# Side-chain changes in a minibinder against a bacterial FeoA-like domain

A phenylalanine on a β-strand was the most distinctive residue of this site, an aromatic ring with a helix on one side and a run of small side chains on the other. It belonged to a bacterial ferrous iron transporter FeoA-like domain-containing protein, the target of a 71-residue minibinder. All structures and binding effects described here were computed, and none was measured.

Target sequence: MNRAAIAAISLDQLPNHQWATVLEVSRPEEAEVRDLVLRLTEIGFVPGEMVRIVATGVPNREPLAVRLGHTTFALRRHEAALVRVLPGATHHG

Starting binder: MDIEIKAERRGDYRYVFIRVRDNGKTYPVTLTFRRLGSIYSFDVSDLEAFVKDNEDLEELILKKAMEVILQ

Predicted starting complex, target first:
Amino acid sequence: MNRAAIAAISLDQLPNHQWATVLEVSRPEEAEVRDLVLRLTEIGFVPGEMVRIVATGVPNREPLAVRLGHTTFALRRHEAALVRVLPGATHHG
Amino acid sequence: MDIEIKAERRGDYRYVFIRVRDNGKTYPVTLTFRRLGSIYSFDVSDLEAFVKDNEDLEELILKKAMEVILQ
């Protein structure tokens, strides 16, 4: 699939209700971030999974209720920022 | 439409009991949360069945639930 027209973004930047595919979880630099990355991977944020934001809080658009497969998780914005996604788009357009 | 939400904690689980009153009918919806460190997972099966394709309603209910469990 040619993705030249669509760039990867962090999950916290994904508009509500837009589907996206997980590309990766960012490389950890600190121990506490590494534990978070492992937990995100453990619960299913792995390449190829489909995600969608179904709700967000105020005032800073956090937490985000993120649909991952058949499960929904509440992420803080800094947690969602670790997940890189490719917003879904059709090639038939 | 009127939405009442109560939360109850039992161990690692959080239960959010939602009562939606709409057109004279009351619909009980329960969200079950499990704490996984700083992250909460939701069992949203009842919510999905209740809201169906109504994304605005789903968003409203989840937003209110997150406010209750993350305080």
């Amino acid at each position: 699939m040619n993705r030249a027209a669509i760039a990867a973004i962090s999950l916290d930047q994904l508009p509500n209700h837009q589907w996206a595919t997980v590309l990766e979880v960012s490389r950890p630099e600190e121990a506490e971030v590494r534990d978070l990355v492992l937990r995100l991977t453990e619960i299913g944020f792995v390449p190829g999974e489909m995600v969608r934001i179904v709700a967000t809080g105020v005032p800073n658009r956090e937490p985000l209720a993120v649909r991952l497969g058949h499960t929904t998780f509440a992420l803080r914005r800094h947690e969602a920022a670790l997940v890189r996604v490719l917003p879904g788009a059709t090639h038939h357009g | 439409m009127d939405i009442e939400i109560k939360a109850e904690r039992r161990g690692d689980y959080r239960y959010v009991f939602i009562r939606v009153r709409d057109n004279g009918k009351t619909y009980p919806v329960t969200l079950t949360f499990r704490r996984l460190g700083s992250i909460y997972s939701f069992d949203v099966s009842d919510l999905e069945a209740f809201v169906k394709d109504n994304e605005d309603l789903e968003e409203l209910i989840l937003k209110k639930a997150m406010e209750v469990i993350l305080q």

In the starting model, the binder's fourth strand paired with the target strand carrying that ring, Phe73. Binder Tyr40 and Phe42 made backbone hydrogen bonds to target Ala74 and Thr72, while binder Ile39, Ser41 and Phe42 surrounded the ring. The binder's second helix lay across target Val54, Ala55, Thr56, Val58, Pro63 and Ala65.

Each candidate was built on the current lead, the best design up to that point, and compared with it.

## K63E

K63E left predicted binding about the same, and the starting design remained the lead. Binder Lys63, in the second helix, had rested against target Val58. Glutamate only grazed target Ala55, Thr56 and Val58. With no salt bridge made or broken, the positive charge appeared to contribute little here.

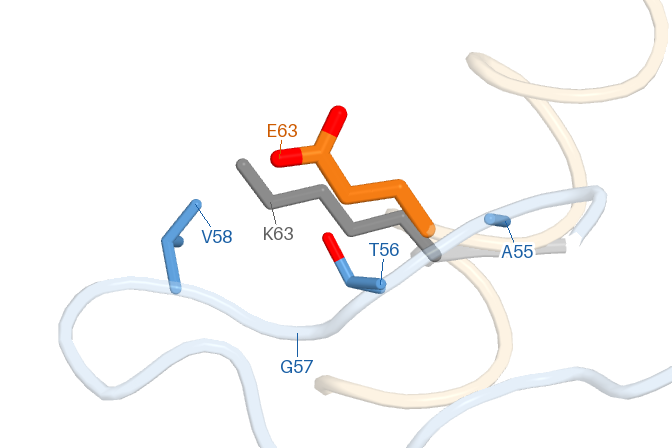
K63E is shown near target Ala55, Thr56, Gly57 and Val58, with the old side chain in gray, the new one in orange and target residues in blue. Here and below, any dashes link polar atoms that lie close in one sampled model; the description keeps to bonds found in a majority of the models.

## V44L

V44L was computed to be neutral and was not kept. Binder Val44, in the loop after the pairing strand, touched target Thr72, and leucine did the same. The extra carbon was accommodated but found no new partner.

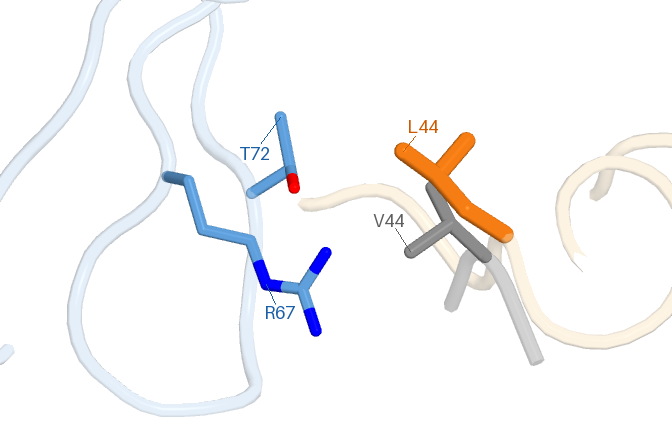
V44L is shown with target Arg67 and Thr72.

## L36T

With L36T, the binder was about as likely to bind, by the model, so the lead stood. Binder Leu36, in the third strand, had only brushed target Arg39, Ile43 and Phe73. The smaller, more polar threonine settled against Arg39, suggesting that leucine's greasy bulk was dispensable.

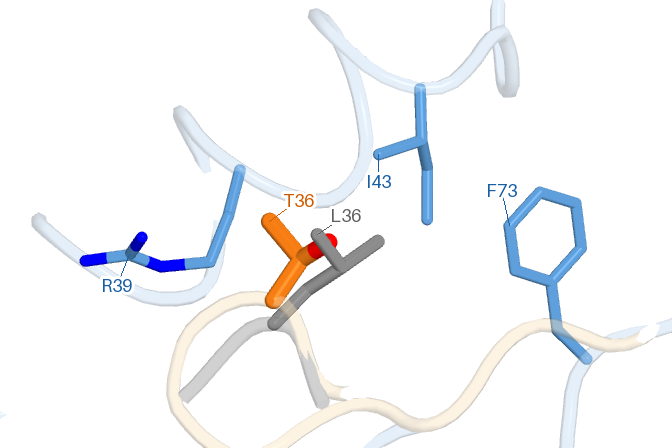
L36T is shown with target Arg39, Ile43 and Phe73.

## F42W+E59D

F42W+E59D was predicted to weaken binding and was dropped. Binder Phe42, in the pairing strand, had lain against target Thr72, Phe73 and Ala74. Binder Glu59, in the second helix, had hydrogen-bonded to target Asn16 and His17 and touched Ala55.

The model could not place this candidate reliably, so its new contacts were unknown. Tryptophan may have been too large for the strand junction, or aspartate too short to reach the polar loop. The pair did not separate these possibilities.

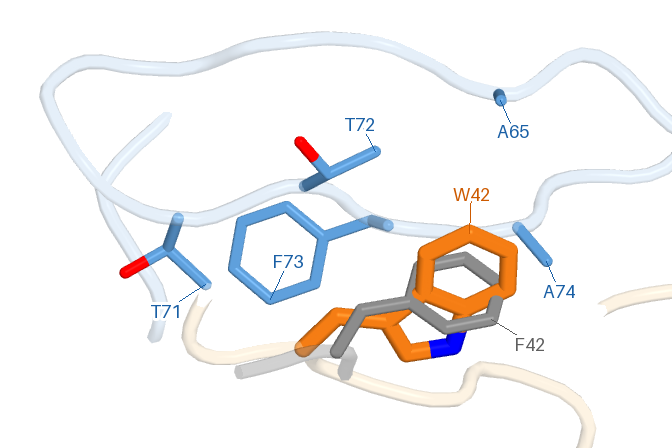
The F42W site is shown with target Ala65, Thr71, Thr72, Phe73 and Ala74.

## E55K+L62K

A predicted loss followed E55K+L62K, leaving the lead unchanged. Both positions lay in the binder's second helix, where Glu55 had formed a salt bridge with target Arg52 and Leu62 had covered target Val54 and Ala55.

No dependable bound arrangement emerged. Lysine at binder position 55 could have repelled the arginine, and lysine at 62 would have brought a charge onto a nonpolar patch. Either or both might have been responsible.

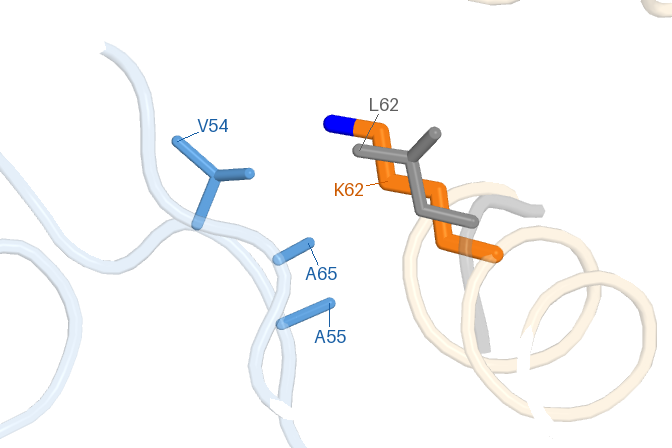
The L62K site is shown with target Val54, Ala55 and Ala65.

## L36M+E48I

L36M+E48I made no clear difference to predicted binding and was set aside. Methionine at binder position 36 reached target Ile43, which leucine had only skimmed. In the binder's first helix, Ile48 gave up the salt bridge from Glu48 to target Arg67 and kept just a faint contact. Either the bridge was worth little or the two effects offset each other.

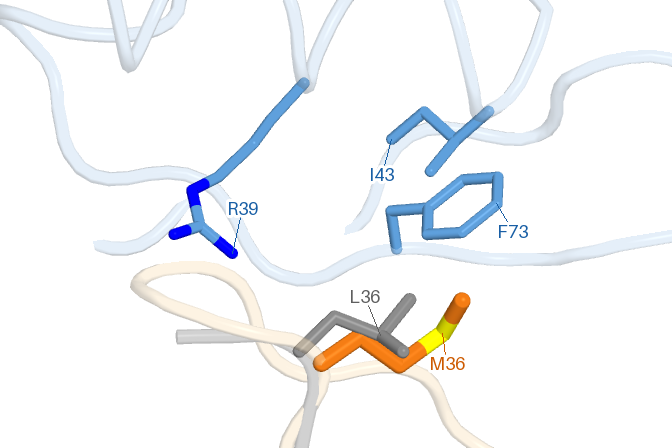
L36M is shown with target Arg39, Ile43 and Phe73.

## E58A+K63E

The model rated E58A+K63E about level with the lead, which stayed in place. Binder Glu58, in the second helix, had been marginally in touch with target Arg52, and alanine had no persistent partner. Binder Glu63 lay against target Gly57 as well as Val58, lysine's former neighbor. As with K63E alone, reversing this charge brought no evident benefit.

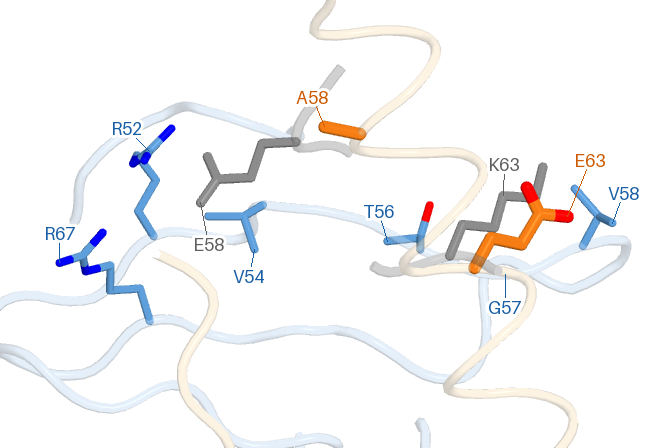
E58A+K63E is shown with target Arg52, Val54, Thr56, Gly57, Val58 and Arg67.

## L36M+L70Q

L36M+L70Q was predicted neither to stabilize nor to destabilize the complex, and was not adopted. Binder Met36 again met target Ile43. Near the binder's C-terminus, loop residue Leu70 had leaned on target Pro63, but the polar glutamine hardly reached it. Binder Phe42 also lost contact with target Phe73. These losses were either minor or balanced by the methionine.

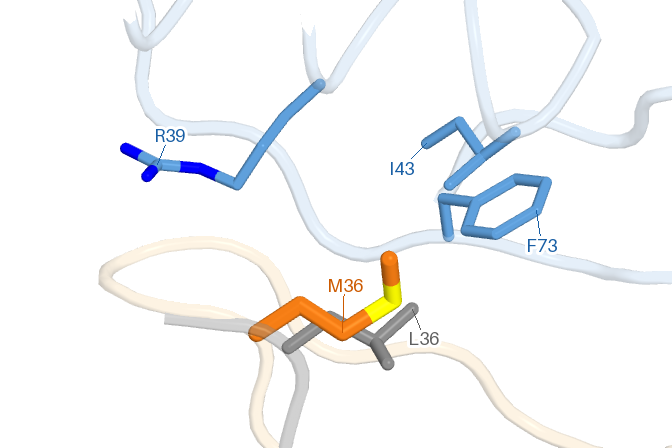
L36M is shown beside target Arg39, Ile43 and Phe73.

## L70M

L70M was predicted to strengthen binding and became the current lead. Methionine kept leucine's contact with target Pro63 and extended to Ala74 and Arg76. Binder Met66 also picked up target Leu64.

A long, unbranched, nonpolar side chain can bend along a surface that branched leucine cannot follow. That probably explained the gain, and it fitted the earlier glutamine, which offered similar length but ended in a polar amide.

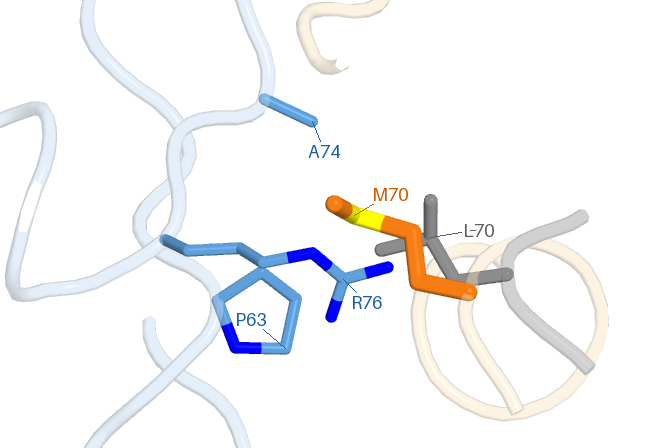
L70M is shown with target Pro63, Ala74 and Arg76.

## S41N

S41N was computed to be unfavorable and was discarded. Binder Ser41, in the pairing strand, sat against target Phe73, as did asparagine. Elsewhere, binder Glu59 gained contact with target His17 and Val54, while binder Met66 lost target Leu64 and Ala74. The larger side chain may have shifted how the binder sat, though the local contact alone did not explain the loss.

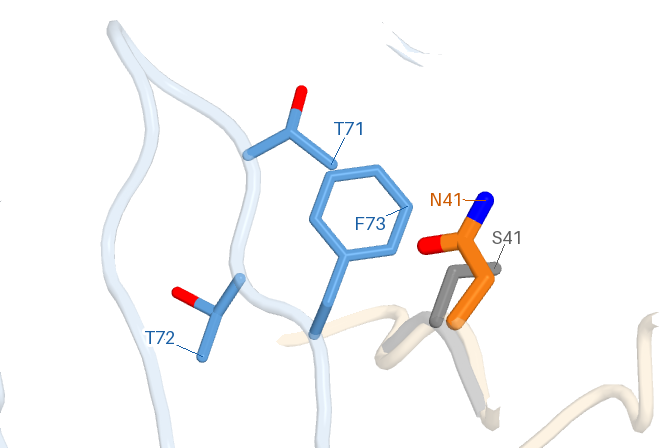
S41N is shown with target Thr71, Thr72 and Phe73.

## L62F

L62F produced a large predicted loss, so the L70M design remained the lead. In that lead, binder Leu62 rested on target Ala55. Phenylalanine instead touched target Val54, Ala65 and Thr72, and binder Met66 lost target Leu64.

Reaching more of the target did not mean fitting it better. The rigid ring may have propped the helix away from its preferred position. Together with the lysine-containing candidate, this suggested a need for a nonpolar side chain of moderate size.

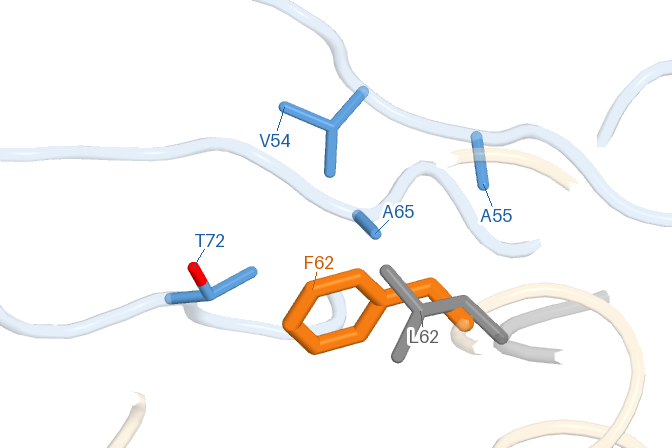
L62F is shown with target Val54, Ala55, Ala65 and Thr72.

## E55L+K63Q

E55L+K63Q was predicted to stabilize the complex and took over as the lead. Binder Leu55 traded the salt bridge with target Arg52 for contact with target His17. Binder Lys63 had only skirted target Ala55 through Val58 in the previous lead, whereas glutamine hydrogen-bonded to the Thr56 backbone and nestled against Val58. Binder Glu59 gained packing against target His17 but lost its hydrogen bond to Asn16.

Glutamine's amide can donate a hydrogen bond, which the glutamate tried earlier could not ordinarily do. That was a plausible advantage, but neither substitution was tested alone, so the credit belonged to the pair.

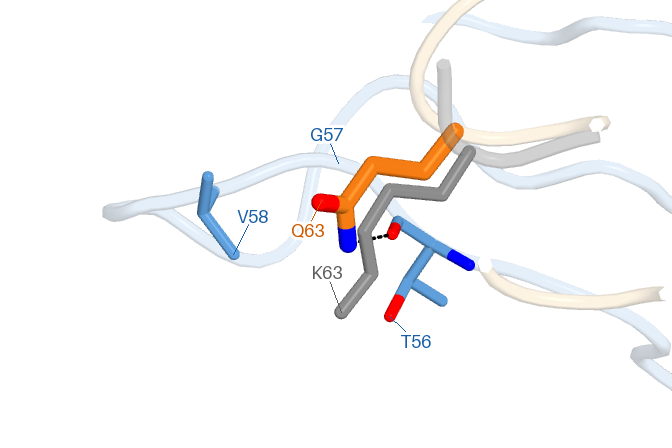
K63Q is shown with target Thr56, Gly57 and Val58.

## S38Y+S41I

S38Y+S41I made the binder much less likely to bind, by the model, and was rejected. Binder Ser38, in the loop before the pairing strand, had hydrogen-bonded to target Glu79. Tyrosine lost that bond while keeping a backbone hydrogen bond with target Arg76. Binder Ile41 still touched target Phe73.

Contacts along the second helix also changed. Binder Glu58 gained target Arg52 and Val54, and binder Glu59 regained target Asn16. However, binder Leu62, Gln63 and Met66 lost target Ala55, Val58 and Ala74, respectively. Replacing both small serines may have displaced the binder, consistent with S41N, although each substitution's share was unknown.

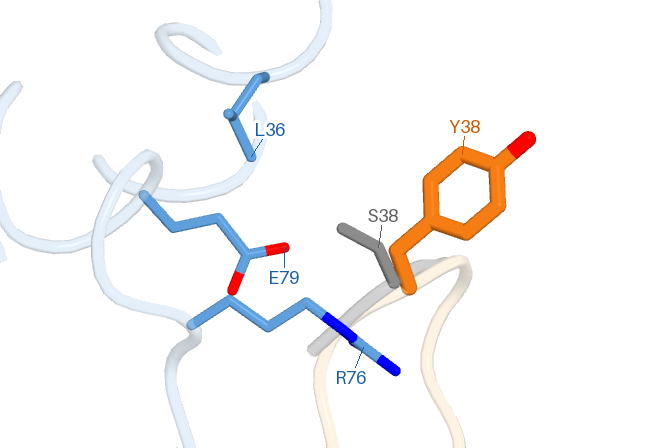
S38Y is shown with target Leu36, Arg76 and Glu79.

## L36F

L36F was predicted to weaken binding sharply and was not retained. Phenylalanine pressed against target Arg39, where binder Leu36 had made only glancing contact, and binder Glu59 lost its packing against target His17.

Threonine had also touched Arg39 without a penalty, so that contact did not explain the result. Since methionine had been tolerated in paired substitutions too, the ring's bulk and rigidity were the likelier problem.

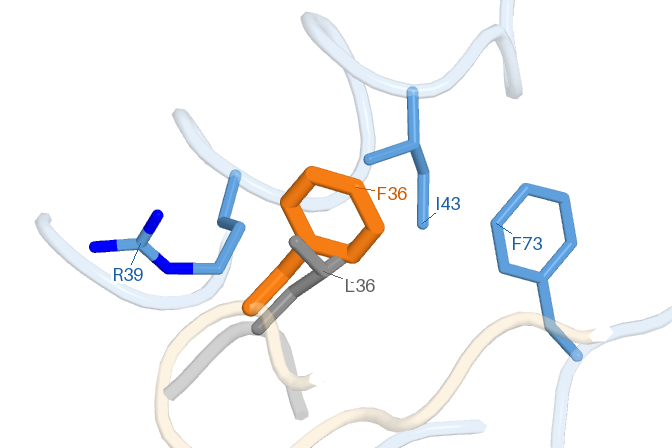
L36F is shown with target Arg39, Ile43 and Phe73.

## I39V

The model computed I39V to be unfavorable, and the lead kept its isoleucine. From the pairing strand, binder Ile39 reached target Leu36, Leu40, Ile43, Phe73 and Leu75. Valine held only Phe73 and Leu75. Binder Gln63 also slipped off target Val58, while binder Glu59 regained its bond to target Asn16. Removing a single carbon apparently left the hydrophobic pocket underfilled on the side formed by the target helix.

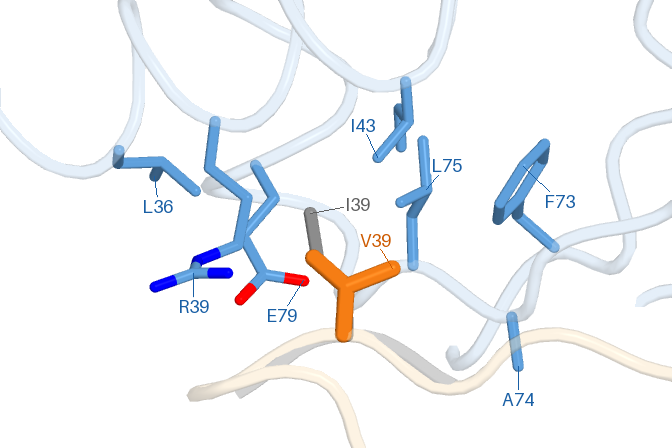
I39V is shown with target Leu36, Arg39, Ile43, Phe73, Ala74, Leu75 and Glu79.

## G37D

G37D was predicted to destabilize the complex substantially and was abandoned. Binder Gly37, in the turn leading into the pairing strand, had scarcely met target Arg39. Aspartate formed a salt bridge with it, and binder Glu59 regained the hydrogen bond to target Asn16.

Those contacts did not account for the loss. Glycine can adopt backbone angles that are costly for other residues, so the turn may have needed its flexibility.

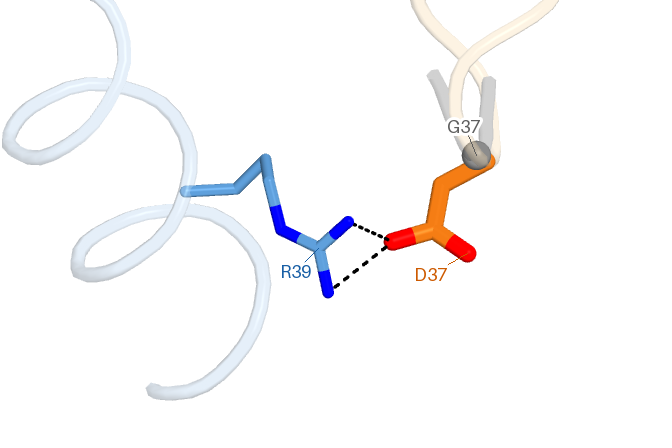
G37D is shown with target Arg39.

## E67M

E67M gave a predicted gain and became the lead. Binder Glu67, late in the second helix, had only brushed target Val58, whereas methionine lay against target Gly57. Binder Glu59 recovered its hydrogen bond to target Asn16 and lost packing against His17.

Glycine leaves its backbone exposed, and a flexible nonpolar side chain may have covered that surface better than a carboxylate that prefers water.

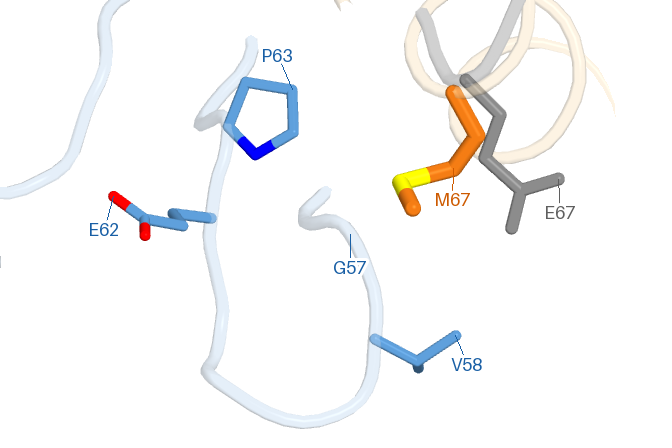
E67M is shown with target Gly57, Val58, Glu62 and Pro63.

## The final design

The best design carried E55L+K63Q+E67M+L70M. It was predicted to bind far better than the starting design, and its interface was modelled with confidence.

Final binder: MDIEIKAERRGDYRYVFIRVRDNGKTYPVTLTFRRLGSIYSFDVSDLEAFVKDNLDLEELILQKAMMVIMQ

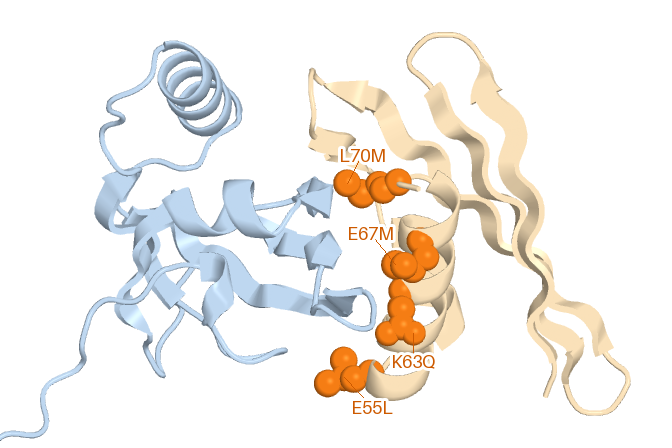
The final complex is shown with the target in pale blue, the binder in pale orange and the side chains that differ from the start as orange spheres.

## What this target wants from a binder

The predictions favored keeping the strand pairing intact, with binder Tyr40 and Phe42 bonded to the backbone of target Ala74 and Thr72. Around target Phe73, they favored isoleucine at binder position 39 to fill the pocket and a small serine at 41. The preceding turn did best with Gly37 retained, alongside Ser38 and its hydrogen bond to target Glu79.

Along the binder's second helix and tail, the model favored Leu62 over target Val54 and Ala55, with Met66 spanning the neighboring surface. Flexible methionines suited position 67, against target Gly57, and position 70, against target Pro63, Ala74 and Arg76. Leu55 and Gln63 were favored as a pair, with the glutamine bonding to the target Thr56 backbone. Binder Glu59 supplied hydrogen bonds to target Asn16 and His17, though its value was never isolated.

The predictions argued against phenylalanine at binder positions 36 and 62, larger side chains at 41, a shorter one at 39, and aspartate in place of Gly37. Salt bridges were a poor guide to predicted binding, and the model more consistently favored side chains whose size and flexibility matched the target's surface.